User: The target is an EthD domain-containing protein from Diaporthales.

Target sequence: MASTTSHVTVLYPNKEGYKFDMDYYLKKHMPLVQDKWGSFGLKQYYVTDLRGEDQPYTVTCTLVWEGGLEGFAKGVEAAGAEVMGDVSNFSSEQPLLIKGSVVGTMN

Starting nanobody sequence: QVQLVESGGGLVQSGDSLRLSCTASGRVDSSFYLGWYRQAPGKRRELVADITRSKRINYADSVKGRFTISRDNTKDTVYLQMNSLKPEDTAVYYCNAFDTETLINYWGKGTQVTVSS

In silico complex, binder last:
Amino acid sequence: MASTTSHVTVLYPNKEGYKFDMDYYLKKHMPLVQDKWGSFGLKQYYVTDLRGEDQPYTVTCTLVWEGGLEGFAKGVEAAGAEVMGDVSNFSSEQPLLIKGSVVGTMN
Amino acid sequence: QVQLVESGGGLVQSGDSLRLSCTASGRVDSSFYLGWYRQAPGKRRELVADITRSKRINYADSVKGRFTISRDNTKDTVYLQMNSLKPEDTAVYYCNAFDTETLINYWGKGTQVTVSS
Repeated sequence: MASTTSHVTVLYPNKEGYKFDMDYYLKKHMPLVQDKWGSFGLKQYYVTDLRGEDQPYTVTCTLVWEGGLEGFAKGVEAAGAEVMGDVSNFSSEQPLLIKGSVVGTMN
Repeated sequence: QVQLVESGGGLVQSGDSLRLSCTASGRVDSSFYLGWYRQAPGKRRELVADITRSKRINYADSVKGRFTISRDNTKDTVYLQMNSLKPEDTAVYYCNAFDTETLINYWGKGTQVTVSS
């Protein structure tokens, strides 16, 4: 399949008493993600801070994958344990991951 | 749900050996990575070793040549043989299981390893 853009969105639940270290996330975790998964098609990510509002999630990260979710699957096989094992260093909560193909954008 | 039970921790002297074991129960299949992490007081949890279902192994630099990880896929058990222990190896050791299909990590409650000089 020629290049197909997909998103993987990581969502950290908003539960009473949660802890989230945004400085570690931005300075340590996301560089690890880029280092381990960049060669498998991860082209961009967006970290969104939802804290301070009564919302079901505190932080999200959308990972933009060129070449579809096959690259993400290969990335998980290669380094998924290390990337996801790092979560305990910044988040009290296990994230939810949702994923899908991009089927529309603004020109 | 996966449950992890560690055993084998304890108090030892510098230079001694210990063997940790961890048995996973629940819905564990061949897609799981198994591993060991440790956390010393005041420090962040760090990877010690992991082993994939195909038995590819990764070690932290600080334990290479001294620690050996192995896994028995038929018993869903992971082992950590720790030789030539040093005081800096003192930590709570956590068993970890990572499901490559759901991307969920599971953690044991940890077992204390204390190495006296």

All structures here, and all verdicts on whether binding rises, falls or holds, are computed rather than measured.

The first round is Phe98Tyr in the binder's CDR3, where Phe98 rests against target Val76, Gly80, Ala81 and Met84. Does this change make it a weaker binder?

Advisor: Yes, it is predicted to be weaker, and the variant has no reliable placement on the target. Tyrosine adds only a hydroxyl, so this largely nonpolar helical patch probably suits the particular shape and greasiness of phenylalanine. The starting design remains the running best.

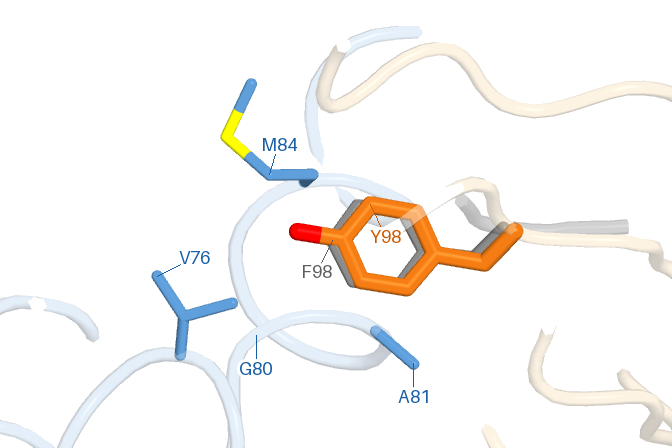
Phe98Tyr, with the old side chain in gray, the new one in orange, and target Val76, Gly80, Ala81 and Met84 in blue. The close-ups each come from a single predicted structure, whose polar contacts are dashed; the discussion ignores those that don't recur across predictions.

User: Binder Thr100 touches target Val76, and binder Leu103 meets target Phe72, Val76 and Leu97. Binder Asn105 lies against target Met84 and hydrogen-bonds to its backbone. What would you anticipate from Thr100Val, Leu103Val and Asn105His together?

Advisor: A predicted decline, with the new contacts left uncertain. A shorter side chain at 103 may fit the hydrophobic patch less well, or histidine may sit awkwardly at 105, but the effects cannot be separated.

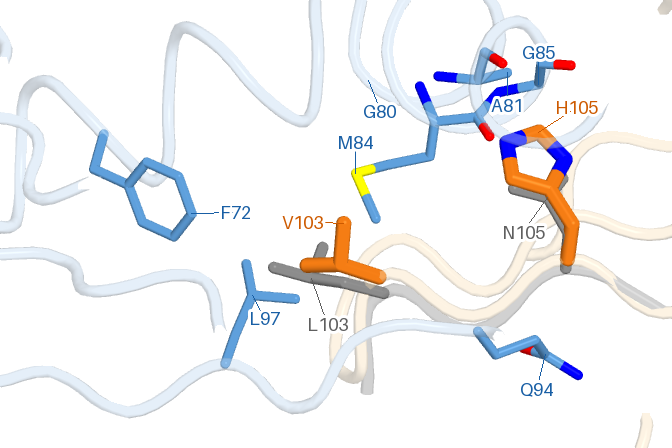
Leu103Val and Asn105His laid onto the earlier pose, near target Phe72, Met84 and Leu97.

User: Binder Arg56, in CDR2, grazes target Glu77 and Ala78, while binder Phe98 and Asn105 share target Met84. Does combining Arg56Leu, Phe98Tyr and Asn105Asp weaken binding?

Advisor: Yes, it is predicted to, and no trustworthy complex emerges. Phe98Tyr is already unfavorable alone, and a negative charge beside the target's methionine could be a further burden.

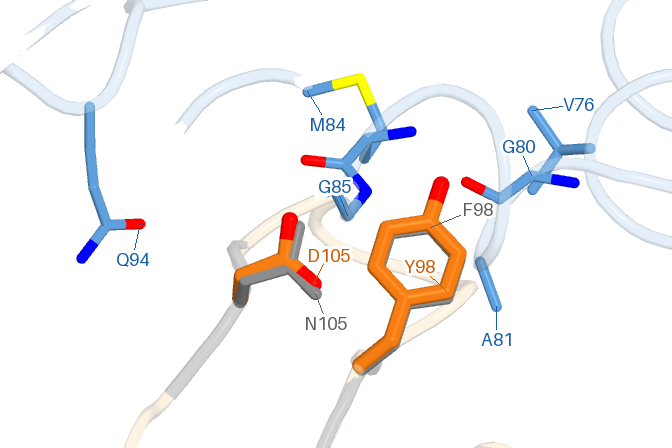
Phe98Tyr and Asn105Asp laid onto the earlier pose, near target Val76, Ala81 and Met84.

User: Take Arg56Tyr, Phe98Leu and Thr100Asp. The arginine skims target Glu77 and Ala78, and the phenylalanine and threonine both touch target Val76. Is this variant predicted to be the better binder?

Advisor: No, predicted worse, with its position on the target unresolved. Leucine is hydrophobic but lacks the ring's broad face, and aspartate brings charge near a nonpolar side chain. Either could contribute.

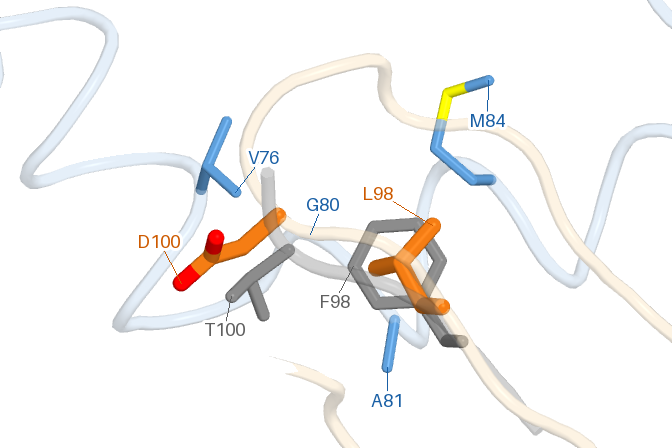
Phe98Leu and Thr100Asp beside target Val76, Gly80, Ala81 and Met84.

User: Binder Tyr33, in CDR1, leans on target Glu77 and Ala81 and hydrogen-bonds to the glutamate's backbone. Binder Phe98 and Leu103 both meet target Val76. Do Tyr33Trp, Phe98Trp and Leu103Ser make a weaker binder?

Advisor: Yes, weaker by prediction, and the new contacts cannot be read with confidence. The larger rings may crowd the target helix, while serine gives up leucine's hydrophobic surface.

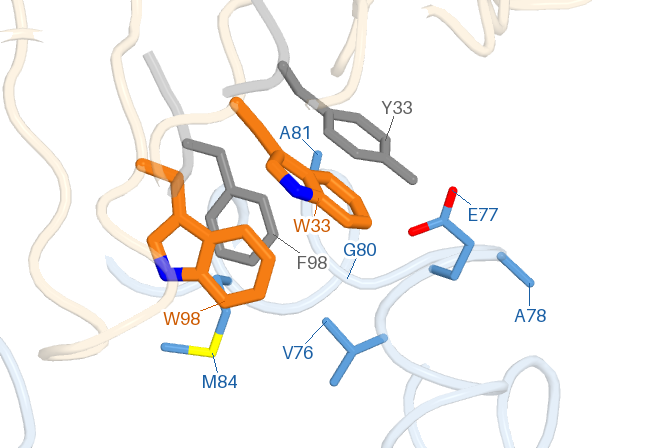
Phe98Trp and Tyr33Trp beside target Val76, Glu77, Ala81 and Met84.

User: What would you expect from Arg56Lys, Phe98Ile and Asn105Ser? The old residues supply a light touch on target Glu77, a ring over target Gly80 and Ala81, and a hydrogen bond to target Met84.

Advisor: A decline in predicted binding, without a dependable bound structure. Lysine preserves the charge and serine stays polar, so suspicion falls on branched isoleucine replacing a flat ring, though this round does not isolate it.

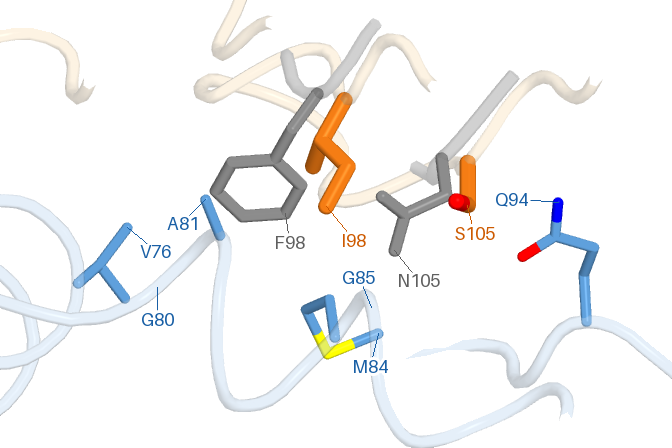
Phe98Ile and Asn105Ser beside target Val76, Ala81, Met84 and Gln94.

User: Binder Ile104 just brushes target Gln94, and binder Phe98 covers the patch between target Val76 and Met84. Does Phe98Trp with Ile104Met weaken binding?

Advisor: Yes, in the prediction it does, and how the variant would sit is unclear. Since 104 contributes little contact, tryptophan's bulk at 98 is the likelier cause. The running best is still the starting design.

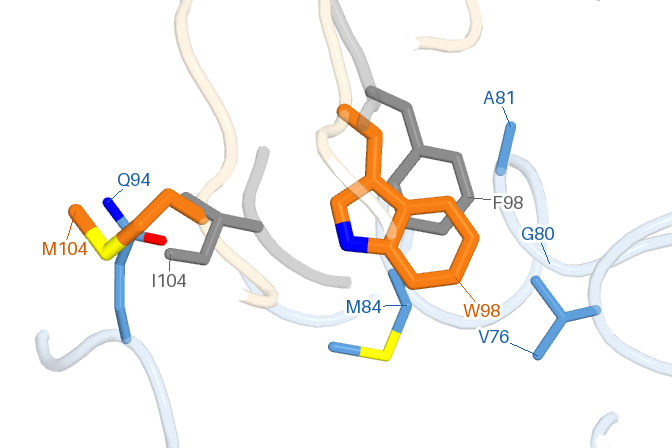
Phe98Trp and Ile104Met beside target Val76, Met84 and Gln94.

User: Consider Thr100Ser, Ile104Leu and Asn105Val. The threonine contacts target Val76, the isoleucine grazes target Gln94, and the asparagine bonds to the backbone of target Met84. Is this variant predicted to bind better?

Advisor: Yes, predicted better, and all three changes enter the running best. Binder Val105 rests against target Met84, and its backbone hydrogen-bonds to target Gln94. Binder Ser100 and Leu104 only skim target Val76 and Gln94, respectively. A compact nonpolar neighbor may suit the methionine better than an amide does, although the credit belongs to the set.

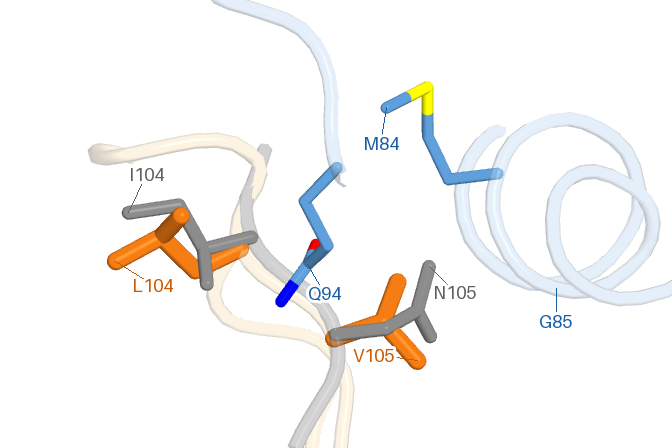
Asn105Val and Ile104Leu beside target Met84, Gly85 and Gln94.

User: Binder Leu103 sits among target Phe72, Val76 and Leu97. Does Leu103Met make the running best a weaker binder?

Advisor: No, a stronger one by prediction, and the change is kept. Binder Met103 retains target Val76 and Leu97 and trades target Phe72 for Met84. Its flexible, unbranched chain probably follows this hydrophobic surface more closely.

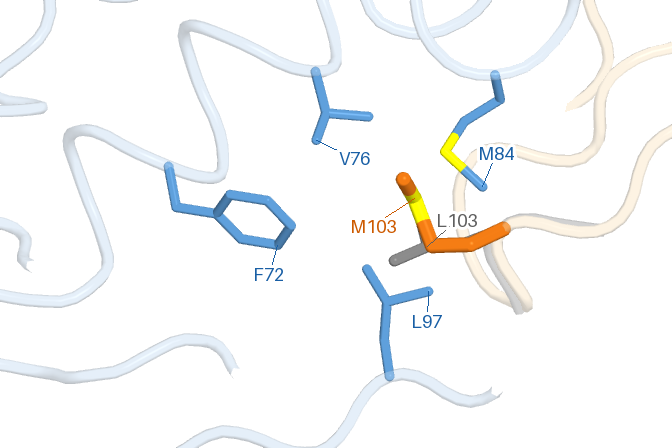
Leu103Met among target Phe72, Val76, Met84 and Leu97.

User: Binder Arg56 lightly touches target Glu77, and binder Phe98 and Val105 both press against target Met84. What outcome would you anticipate for Arg56Leu, Phe98Tyr and Val105Ser?

Advisor: A large predicted decline, with no convincing placement. The unfavorable tyrosine returns, and serine removes nonpolar surface next to the methionine, which plausibly compounds the loss.

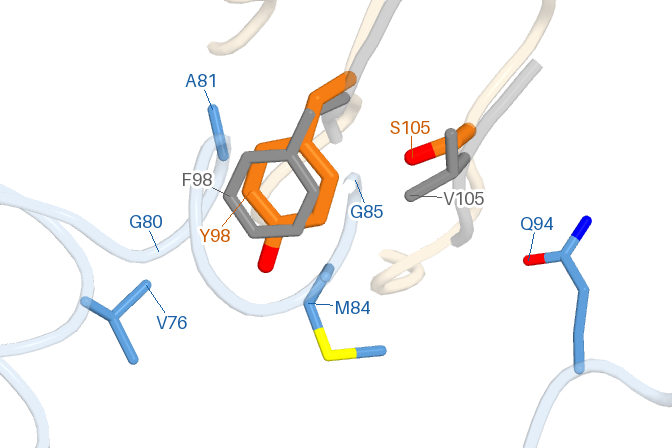
Phe98Tyr and Val105Ser beside target Val76, Ala81, Met84 and Gln94.

User: Binder Tyr33 and Phe98 both lie against target Ala81, with binder Arg56 at the edge of target Glu77. Do Tyr33Gln, Arg56Ser and Phe98Ser weaken binding?

Advisor: Yes, predicted binding drops sharply, and no new contacts can be assigned. Replacing both rings with smaller polar groups probably strips away much of the surface covering the target helix.

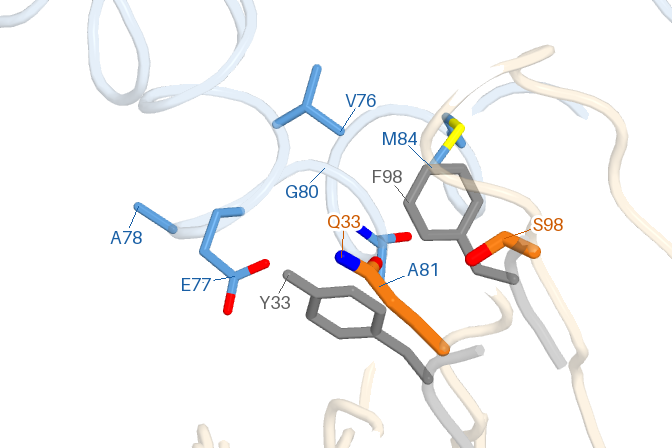
Tyr33Gln and Phe98Ser beside target Val76, Glu77, Ala81 and Met84.

User: Tyr33Phe removes the hydroxyl that bonds to the backbone of target Glu77. It comes with Thr52Ser, at a CDR2 position with no lasting target contact. Is this variant predicted to be the better binder?

Advisor: Yes, predicted better, so both changes join the running best. Binder Phe33 still lies against target Glu77 and Ala81, and binder Ser52 just reaches that glutamate. The hydrogen bond appears dispensable when the ring stays, but the contacts do not show which change brings the gain.

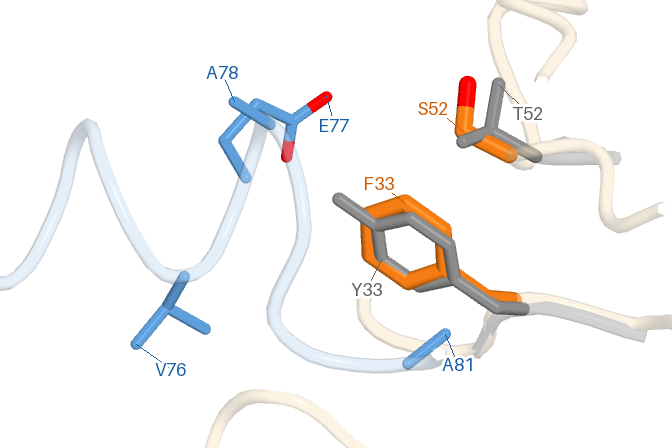
Tyr33Phe and Thr52Ser beside target Glu77, Ala78 and Ala81.

User: Binder Met103 nestles against target Val76, Met84 and Leu97, and binder Leu104 brushes target Gln94. Do Met103Arg and Leu104Phe make a weaker binder?

Advisor: Yes, far weaker in the prediction, with no credible bound arrangement. Putting arginine's charge into a hydrophobic patch is the likely cost, though the added bulk at 104 may matter too.

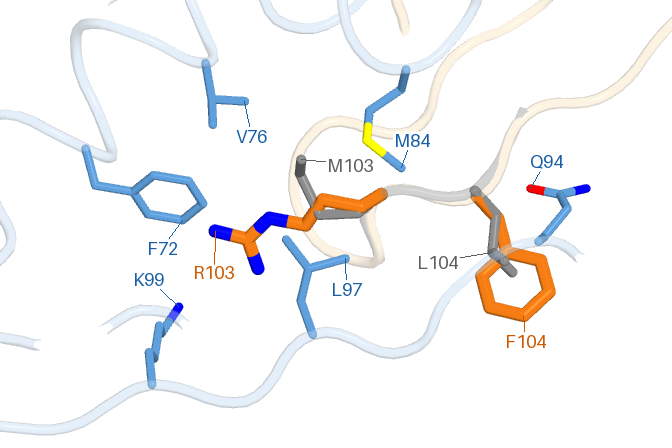
Met103Arg and Leu104Phe beside target Val76, Met84, Gln94 and Leu97.

User: Binder Ser31, in CDR1, has no consistent contact with the target. What would you expect from Ser31Asn?

Advisor: Essentially no change in predicted binding. Binder Asn31 does not engage the target either, which probably explains why this polar swap matters so little. The running best keeps serine.

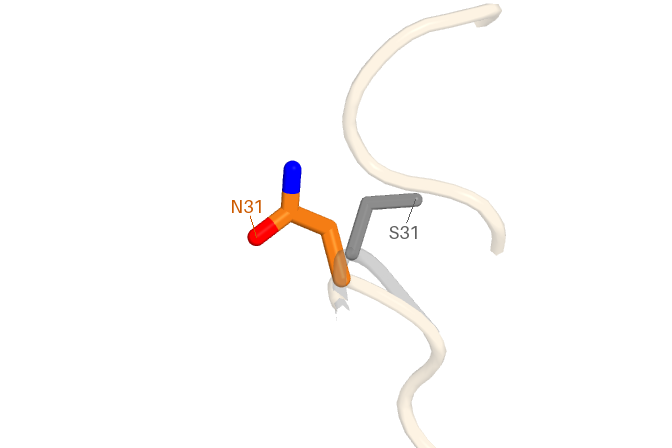
Ser31Asn, with no target residue close enough to be drawn.

User: Binder Met103 touches target Val76, Met84 and Leu97, while binder Val105 meets target Met84 and Gln94. Does exchanging them, as Met103Val and Val105Met, weaken binding?

Advisor: Yes, it is predicted to, by a wide margin. Yet binder Val103 keeps the same partners, and binder Met105 adds target Ala81 and Gly85 to those valine had. Elsewhere, binder Ser100 gains a hydrogen bond to target Glu77, while binder Phe33 loses target Ala81. These contacts do not readily explain so large a drop. The longer chain may simply fit better at 103 and the compact one at 105.

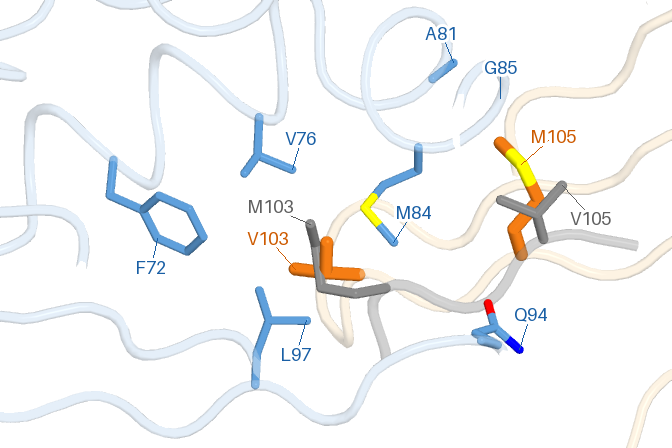
Met103Val and Val105Met among target Val76, Ala81, Met84, Gly85 and Leu97.

User: In the running best, binder Arg56 forms a salt bridge with target Glu77, binder Asn58 hydrogen-bonds to target Glu82, and binder Phe98 covers its helical patch. Is a variant with Arg56Lys, Asn58Tyr and Phe98Asn predicted to bind better?

Advisor: No, predicted far worse, and its geometry is too uncertain to describe. Asparagine is probably a poor substitute for the nonpolar ring, and the CDR2 changes may also disturb the links to the target's glutamates.

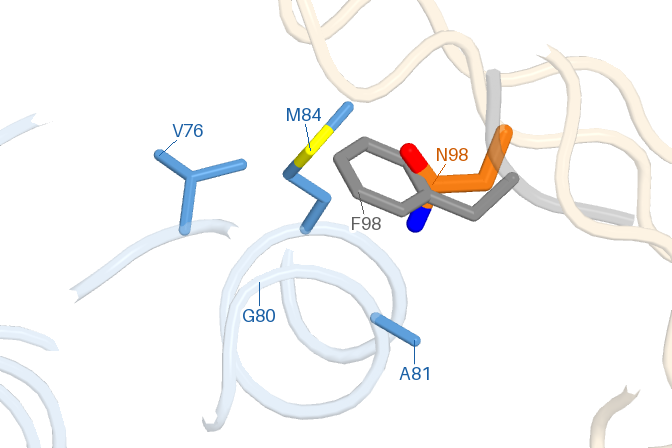
Phe98Asn beside target Val76, Gly80, Ala81 and Met84.

User: Binder Phe32 in CDR1, and Arg53 and Ser54 in CDR2, make no persistent target contact. Do Phe32Tyr, Arg53Tyr and Ser54Ala make a weaker binder?

Advisor: No, a stronger one by prediction, and it becomes the running best. None of the new residues holds a contact with the target, but binder Leu104 now settles against target Gln94. An indirect effect on loop shape is possible, though the contacts leave the cause open.

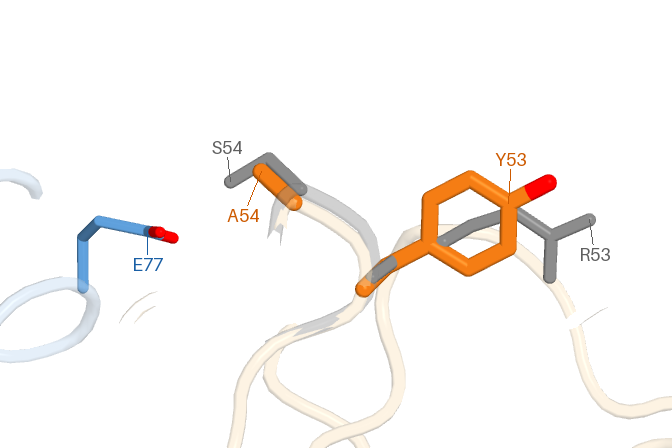
Ser54Ala and Arg53Tyr, shown with target Glu77.

User: Which design is best overall, and what does this target want from a binder?

Advisor: The best carries Phe32Tyr, Tyr33Phe, Thr52Ser, Arg53Tyr, Ser54Ala, Thr100Ser, Leu103Met, Ile104Leu and Asn105Val. It is predicted to bind far better than the start, with a confidently modelled interface.

Final sequence: QVQLVESGGGLVQSGDSLRLSCTASGRVDSSYFLGWYRQAPGKRRELVADISYAKRINYADSVKGRFTISRDNTKDTVYLQMNSLKPEDTAVYYCNAFDSETMLVYWGKGTQVTVSS

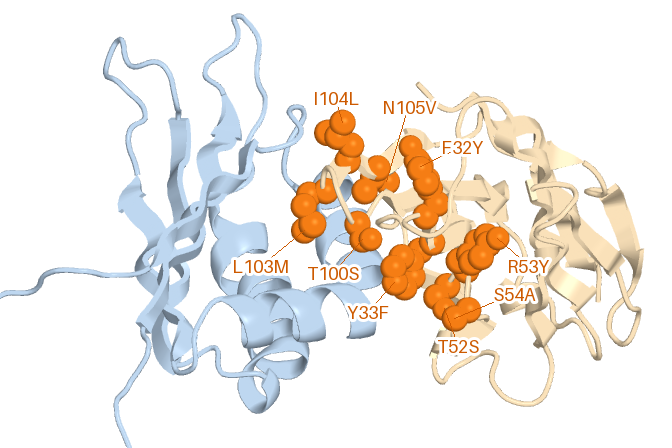
The whole final complex, with the target in pale blue, the binder in pale orange, and side chains that differ from the start as orange spheres.

The predictions favor a closely fitted hydrophobic CDR3: phenylalanine at 98 over target Val76, Gly80, Ala81 and Met84, flexible methionine at 103 reaching target Leu97, and compact valine at 105 beside target Met84. Binder Leu104 and the backbone of Val105 engage target Gln94, and a ring at binder position 33 covers target Glu77 and Ala81 without needing a hydroxyl.

Around this core, the favored design pairs binder Arg56 with target Glu77 and binder Asn58 with target Glu82. Its framework contributes too, although no round tests it. Binder Arg44 forms a salt bridge with target Asp21, binder Arg44 and Arg45 hydrogen-bond to target Asn89, and binder Tyr37 and Trp107 lie over target Gly85.

The predictions argue against replacing binder Phe98, since every variant that does so fares worse, though only tyrosine is tested alone. They also disfavor designs with charged, polar or shortened side chains at 103, or polar or bulky ones at 105, on evidence that comes from combined changes.